# Minibinder variants against a Deinococcus Knr4/Smi1-like protein

The starting design was a helical minibinder of 64 residues, modelled with its third and fourth helices against a Knr4/Smi1-like domain-containing protein from Deinococcus. All structures and effects on binding came from computational prediction, and none was measured.

Target sequence, possibly a single domain: MSALTLARVLAQHFPQVRAHVRAGVTSAALDAAETSLGFPFPQEVRDTYQAADGQDAPLPGVLLGLTWLPLDEVVREHAAWLELAADDASLTSRPAGAVQPVTFSARWLPFASDGAGNGLAVDLDPGPAGKAGQIITYGPDERERLVLAPNLPAFFCWVAEQIGAGRVTVKGDDVRLGGQASFLDAARILF

Starting binder sequence: SEEELIEELVKKYGLTEEEVEVLKEMIEKKGLEMLKAKLKIWEKVHKKRGDFSDFIKILKRKLR

Computed backbone of the complex, before any changes:
Amino acid sequence: MSALTLARVLAQHFPQVRAHVRAGVTSAALDAAETSLGFPFPQEVRDTYQAADGQDAPLPGVLLGLTWLPLDEVVREHAAWLELAADDASLTSRPAGAVQPVTFSARWLPFASDGAGNGLAVDLDPGPAGKAGQIITYGPDERERLVLAPNLPAFFCWVAEQIGAGRVTVKGDDVRLGGQASFLDAARILF
Amino acid sequence: SEEELIEELVKKYGLTEEEVEVLKEMIEKKGLEMLKAKLKIWEKVHKKRGDFSDFIKILKRKLR
Repeated sequence: MSALTLARVLAQHFPQVRAHVRAGVTSAALDAAETSLGFPFPQEVRDTYQAADGQDAPLPGVLLGLTWLPLDEVVREHAAWLELAADDASLTSRPAGAVQPVTFSARWLPFASDGAGNGLAVDLDPGPAGKAGQIITYGPDERERLVLAPNLPAFFCWVAEQIGAGRVTVKGDDVRLGGQASFLDAARILF
Repeated sequence: SEEELIEELVKKYGLTEEEVEVLKEMIEKKGLEMLKAKLKIWEKVHKKRGDFSDFIKILKRKLR
């Protein structure tokens, strides 16, 4: 399971970091979250959160500097973002047409946050060139939305690979990938 | 205006001079409308996880 692999790699490489991966949630907790959001989650999302339930402190972010949100925070963040959701024709994506030109969608699962308005979501409402379950960037700094991975396990596997390869450094709450201070900025070059 | 927004935030959150300088640098590098957008999102979405000082620290880190 890619979430457990990520947890093991984090513990191996960063044993002194104060944010720890939480134990997975129950099937009942996932059913309740689906009811709250109003749609069923893909099985791979359910499997991910049953294996591990985000991180227990907001910093440092275990997803290359992004906070991996526990399921209950995913639900709260989704509800809050929906109140801000709007169409915005100026938004673009890479690949073109992969991500709907909206600030947020009711069918996005916001699982990671930079604490400054940007984050990652599981996109269950893709544009014509996208695929349901794709991992996207979004937020006011992320005007060109990137598709980072075809699904959540693939993204977690990729993160674990970066950590396992020694490309990630952590000093206090500062997390760097290949020396880059912000993963979201680095992602515009990498993807 | 920048001056009006910063005065409002100082009154609302009791900012230090260092925190004000972070906000000014954010406006200089990213623009006033970007800071307003981030503030709206922080107040609606993120402030339940941390206080405004934590938010300023995150902004400072992203400006490096």

Binder helix 3 laid K40, I41, K44 and V45 along a target helix bearing E77, A80, W81, E83 and L84. Binder H46, I58 and K62 met the target loop from D114 to G117. At another target loop, binder M34 rested on P140 and D141, while binder K30 and K38 formed salt bridges with D141. Each variant was made from the best design so far, called the reference, and all mutations were in the binder.

## The target helix and its neighbouring loops

With V45A and F55I, predicted affinity fell sharply. Binder V45 had touched target E77, A80 and W81, whereas alanine reached only E77. Position 55 was marginal to the interface with either side chain. Lost packing at 45 was a plausible cause, although the two mutations were not separated.

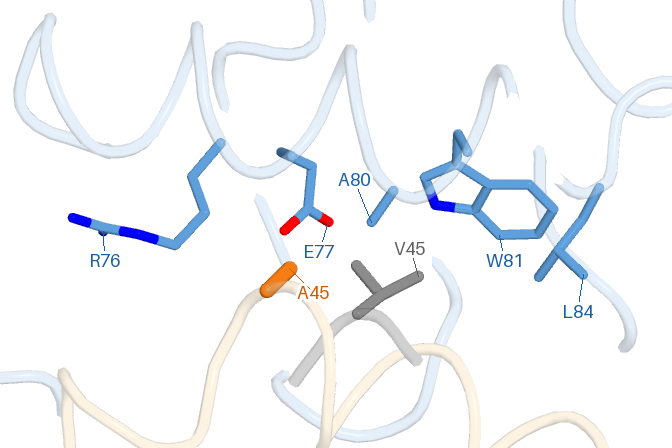
V45A beside target E77, A80 and W81, with the old side chain gray, the new one orange and target residues blue. In every panel, a dashed line is a polar contact in that particular model; a bond that most other predictions lack is treated as absent in the text.

K40V with I58T left predicted affinity about level, and the reference stayed. Valine gave up most of the lysine's contact with target L84, while threonine kept target G115 and added A116. Neither original side chain appeared essential.

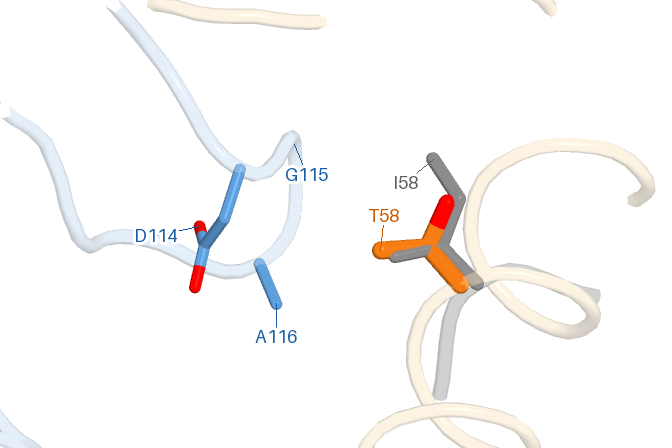
I58T beside target D114, G115 and A116.

The M34A and R61D variant was predicted to bind more weakly. Alanine only grazed target P140, where methionine had covered P140 and D141. Binder R61 had lain loosely near target L59, D173 and D174, and aspartate made no lasting contact. Both the lost packing and an acid placed near other acids could have contributed.

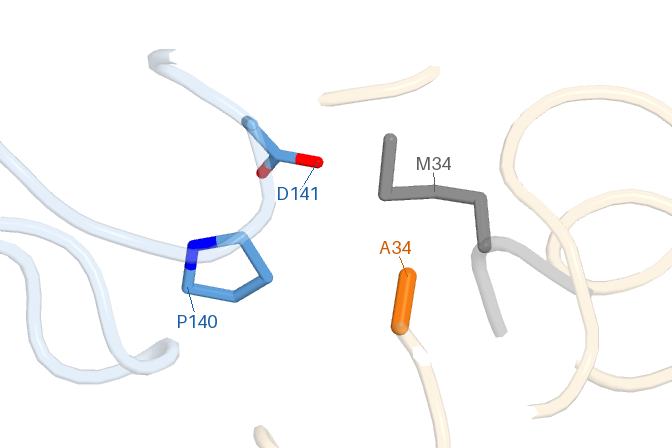
M34A beside target P140 and D141.

I41T with K44P came out far behind in the prediction. The binder could not be placed reliably, so new contacts were unknown. Binder I41 had sat against target W81, G117 and P140, and binder K44 had paired with target E83. Threonine is smaller and more polar, and proline lacks the backbone NH that a helix needs, so either may have undermined this face.

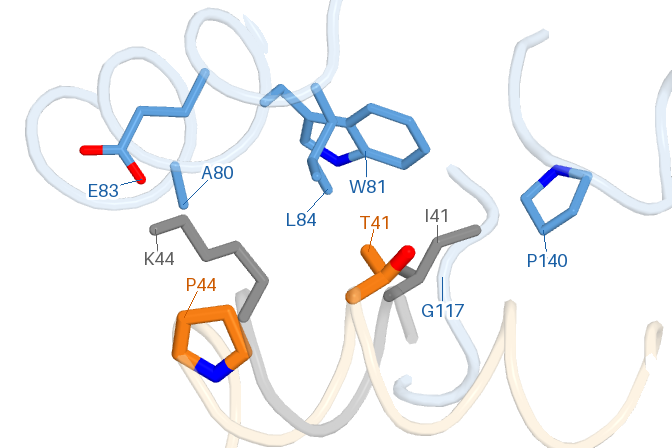
I41T and K44P with target A80, W81, E83, L84, G117 and P140.

V45I with K62Y was predicted to be severely damaging, again leaving the binding mode uncertain. Binder V45 had fitted against target E77, A80 and W81, and binder K62 had formed a salt bridge with target D114. Crowding by an extra carbon and loss of the positive charge were both possible explanations.

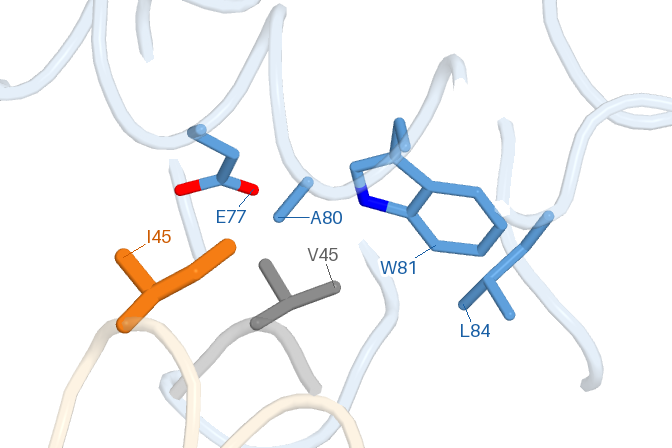
V45I with target E77, A80, W81 and L84.

With K40F and H46F, predicted affinity rose sharply, and this variant became the reference. Binder F40 spread across target A80, E83 and L84, where lysine had reached only L84. Binder F46 gave up histidine's hydrogen bond to the target G117 backbone but lay against L69, S113 and G115. Both rings probably buried more surface, though their shares of the gain were unknown.

Neighbouring contacts shifted too. Binder I41 gained target A80 and L84, binder V45 now met target E73, R76 and E77, and binder K62 paired with target E142.

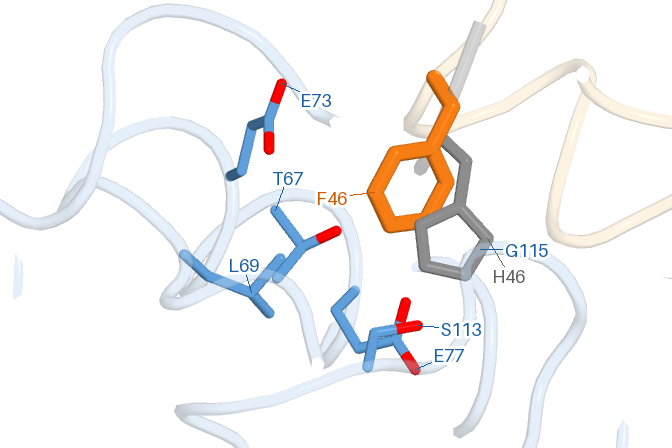
H46F near target L69, S113 and G115, with the old binder laid onto the new pose.

## Around the target D114–G117 loop

W42S with K62Y fell far behind the new reference in the prediction, with no dependable placement. Binder W42 had only brushed target G115, so its large ring may have mattered more to the binder's own fold. Tyrosine could not supply the charge that binder K62 had offered target E142. Both variants containing K62Y had now lost a defined pose, which cast suspicion on it without isolating it.

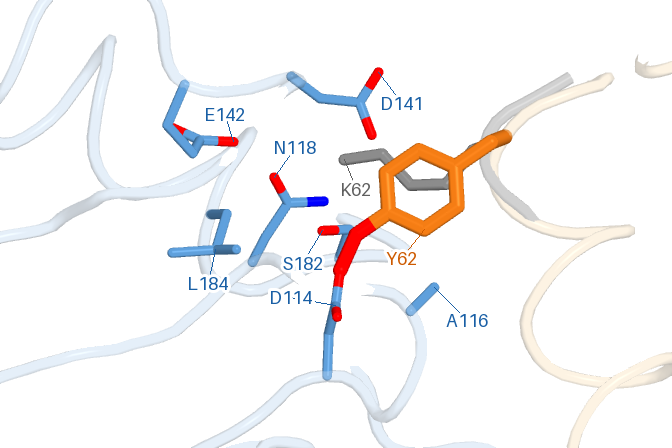
K62Y with target D114, A116, D141 and E142.

K38Y and F46N together were predicted to bind far more weakly. Tyrosine replaced the salt bridge to target D141 with a hydrogen bond, and binder K30 lost its bridge to D141 as well. Asparagine hydrogen-bonded to target S113 but no longer reached L69. The new polar contacts apparently did not make up for lost charge pairing and hydrophobic packing.

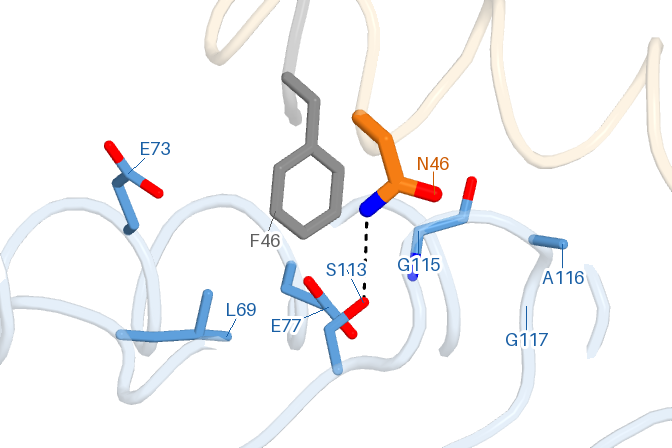
F46N beside target L69, S113 and G115.

Predicted affinity fell with V45S and K62Q. Serine hydrogen-bonded to target E77 but lost valine's contacts with E73 and R76. Glutamine exchanged the salt bridge to target E142 for a hydrogen bond to D114. Here too, neutral polar groups seemed poor substitutes for a nonpolar contact and a charge pair.

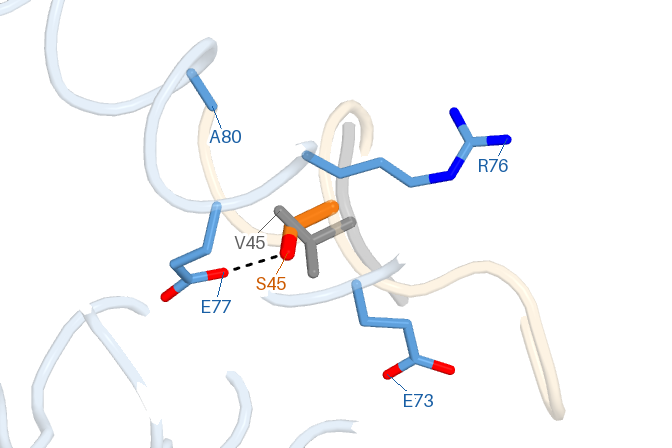
V45S beside target E73, R76, E77 and A80.

K48Q with I58H was predicted to be tolerated, with no clear gain, and was not kept. Glutamine turned a like-charge approach to target R76 into a hydrogen bond. Histidine touched target L59, G115 and A116 and bonded to the D114 backbone, where isoleucine had rested on D114 and G115. Binder I41, F46 and F55 each lost contact with part of that loop, perhaps cancelling the benefit.

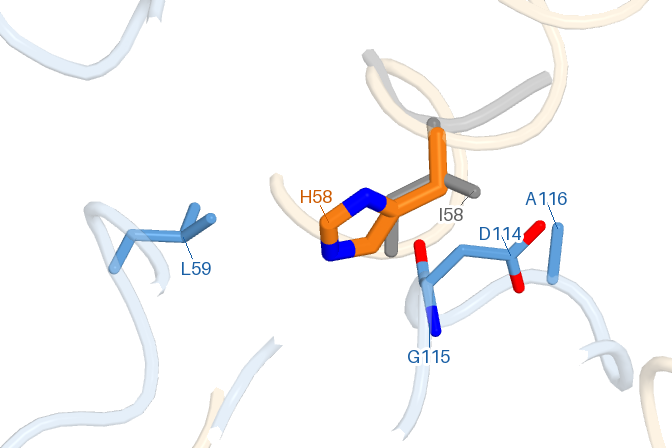
I58H beside target L59, D114, G115 and A116.

A37I with I58V came out ahead in the prediction, and both mutations were carried forward. Binder A37 had scarcely reached target L84, whereas isoleucine spanned target W81 and P140, nonpolar surfaces suited to a branched hydrocarbon. Valine at 58 kept target D114 and exchanged G115 for A116. Binder R61 also gained a salt bridge with target D174, although binder K57 came near the like charge of target R18.

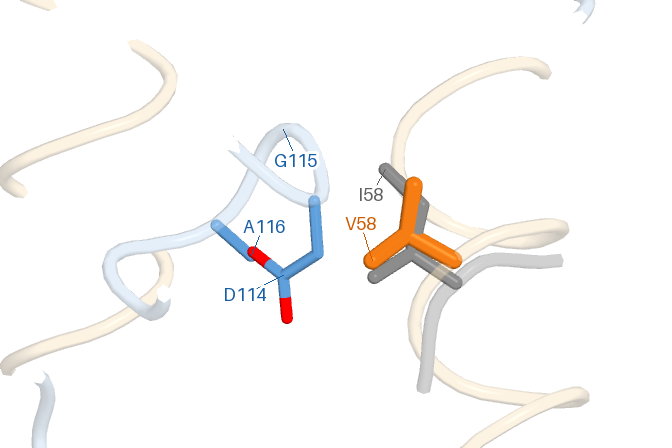
I58V beside target D114, G115 and A116.

## The contact faces of binder helices 3 and 4

K44E with F55L made little difference to predicted affinity and was not adopted. Glutamate kept the lysine's contact with target A80 and added a backbone hydrogen bond to target R76. Leucine loosened the phenylalanine's contact with target A116. Neither the positive charge at 44 nor the ring at 55 seemed necessary.

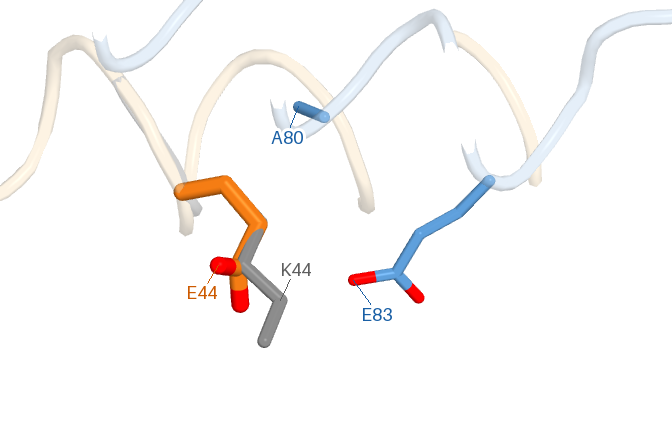
K44E beside target A80 and E83.

For K38Q with V58L, predicted affinity dropped steeply. Glutamine stayed against target A116 but lost the salt bridge to D141, and binder M34 also lost target D141. Leucine met target L59 and G115 in place of D114 and A116. New salt bridges from binder K62 did not rescue the variant. The loss of charge at 38 was a likely contributor, though leucine could have shared the cost.

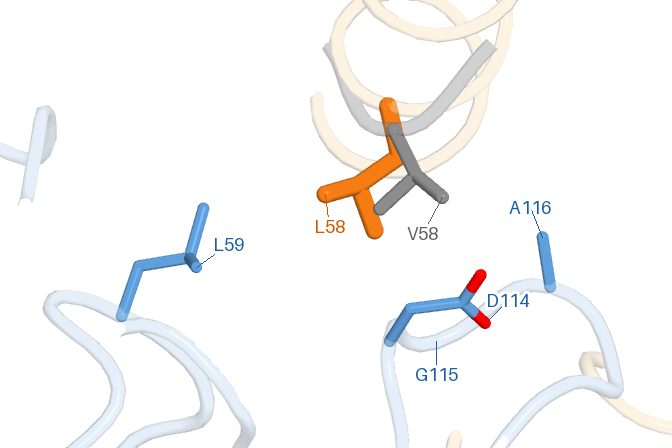
V58L beside target L59, D114, G115 and A116.

The pairing of F40M and V45P was predicted to be very damaging. Of the ring's contacts with target A80, E83 and L84, methionine retained only L84. Proline merely skimmed target R76, losing valine's packing and backbone hydrogen bond, and binder F46 came away from target L69. Proline may have distorted the end of helix 3, displacing its neighbour too.

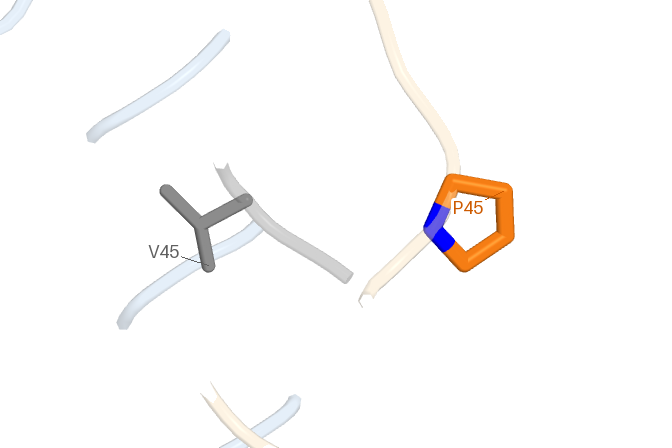
V45P, with the old binder laid onto the new pose and no target residue close enough to be drawn.

G50S with V58I came out about even in the prediction, so the reference stood. Binder position 50 remained at the fringe of target P58. Isoleucine met target G115 instead of D114 and A116, and binder R61 lost its bridge to target D174. Since restoring I58 cost little, the earlier gain probably came mostly from A37I, provided G50S was not masking a loss.

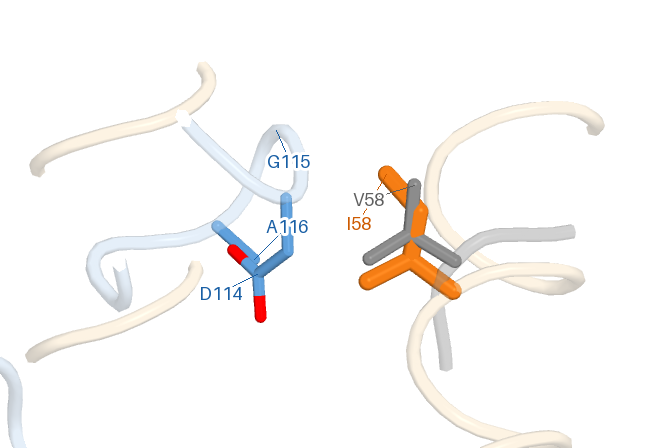
V58I beside target D114, G115 and A116.

The variant carrying K38W and F46Q was predicted to bind much more weakly. Tryptophan hydrogen-bonded to target D141, but the salt bridges from binder positions 30 and 38 disappeared, along with the packing of binder M34. Glutamine bonded to target S113 and the A116 backbone while losing L69 and E73. As with K38Y and F46N, hydrogen bonds appeared insufficient to replace a charge and a nonpolar ring.

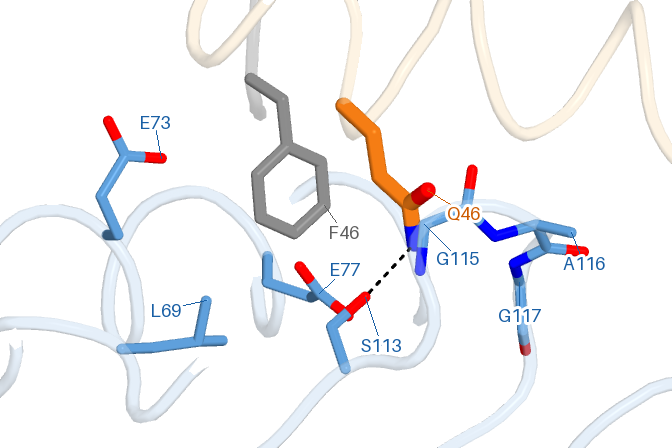
F46Q beside target L69, E73, S113, G115 and A116.

K38Q with F40V lowered predicted affinity greatly. Glutamine kept target A116 but offered D141 a hydrogen bond in place of a salt bridge. Valine lost target A80 and E83 and hardly reached L84, much as it had in K40V. Either loss could have accounted for the result.

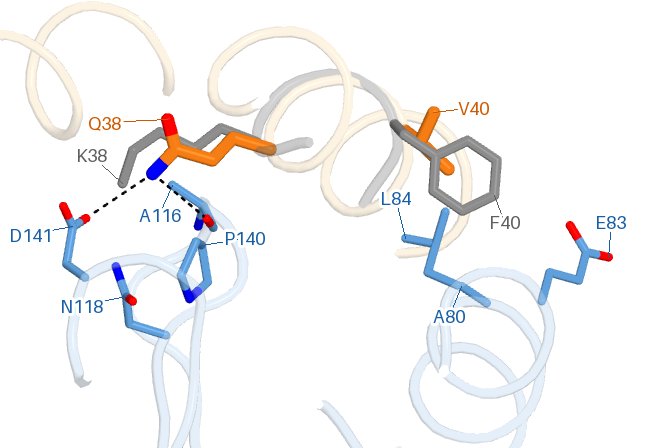
K38Q and F40V with target A80, E83, L84, A116 and D141.

## The interface as a whole

The best design carried A37I, K40F, H46F and I58V. It was predicted to bind far more tightly than the start, with a confidently modelled interface.

Final binder sequence: SEEELIEELVKKYGLTEEEVEVLKEMIEKKGLEMLKIKLFIWEKVFKKRGDFSDFIKVLKRKLR

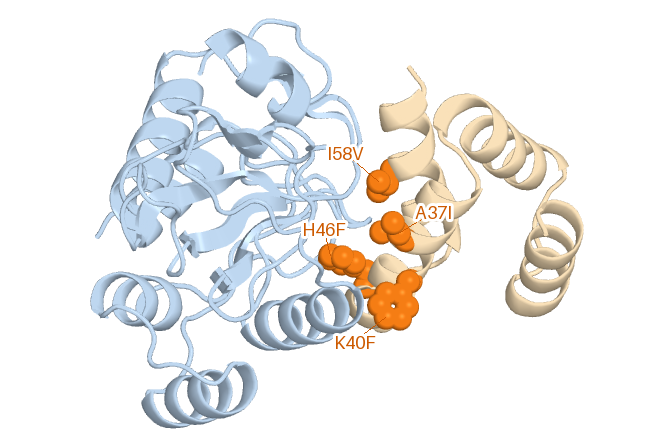
The final complex, with the target pale blue, the binder pale orange and side chains that differ from the start as orange spheres.

The predictions favored a continuous nonpolar face on binder helix 3. I37 spanned target W81 and P140, F40 and I41 covered the target helix around A80 and L84, V45 fitted against target E73, R76 and E77, and F46 lay on target L69, S113 and G115. They also favored positive charges facing the target's acidic loops: binder K30 and K38 at target D141, with binder M34 packed alongside, and binder K62 at target E142. Because mutations came in pairs, these preferences remain inferences at the level of single positions.

Binder positions 44, 48, 50 and 55 allowed some change, and position 58 accepted isoleucine, valine, threonine or histidine. The predictions argued against proline in helix 3, neutral replacements for K38 or K62, smaller side chains in place of M34, F40, I41 or W42, polar amides in place of F46, and an acid at 61. Every variant that replaced V45 also came out behind. Overall, they favored keeping close nonpolar packing and salt bridges over trading either for extra hydrogen bonds.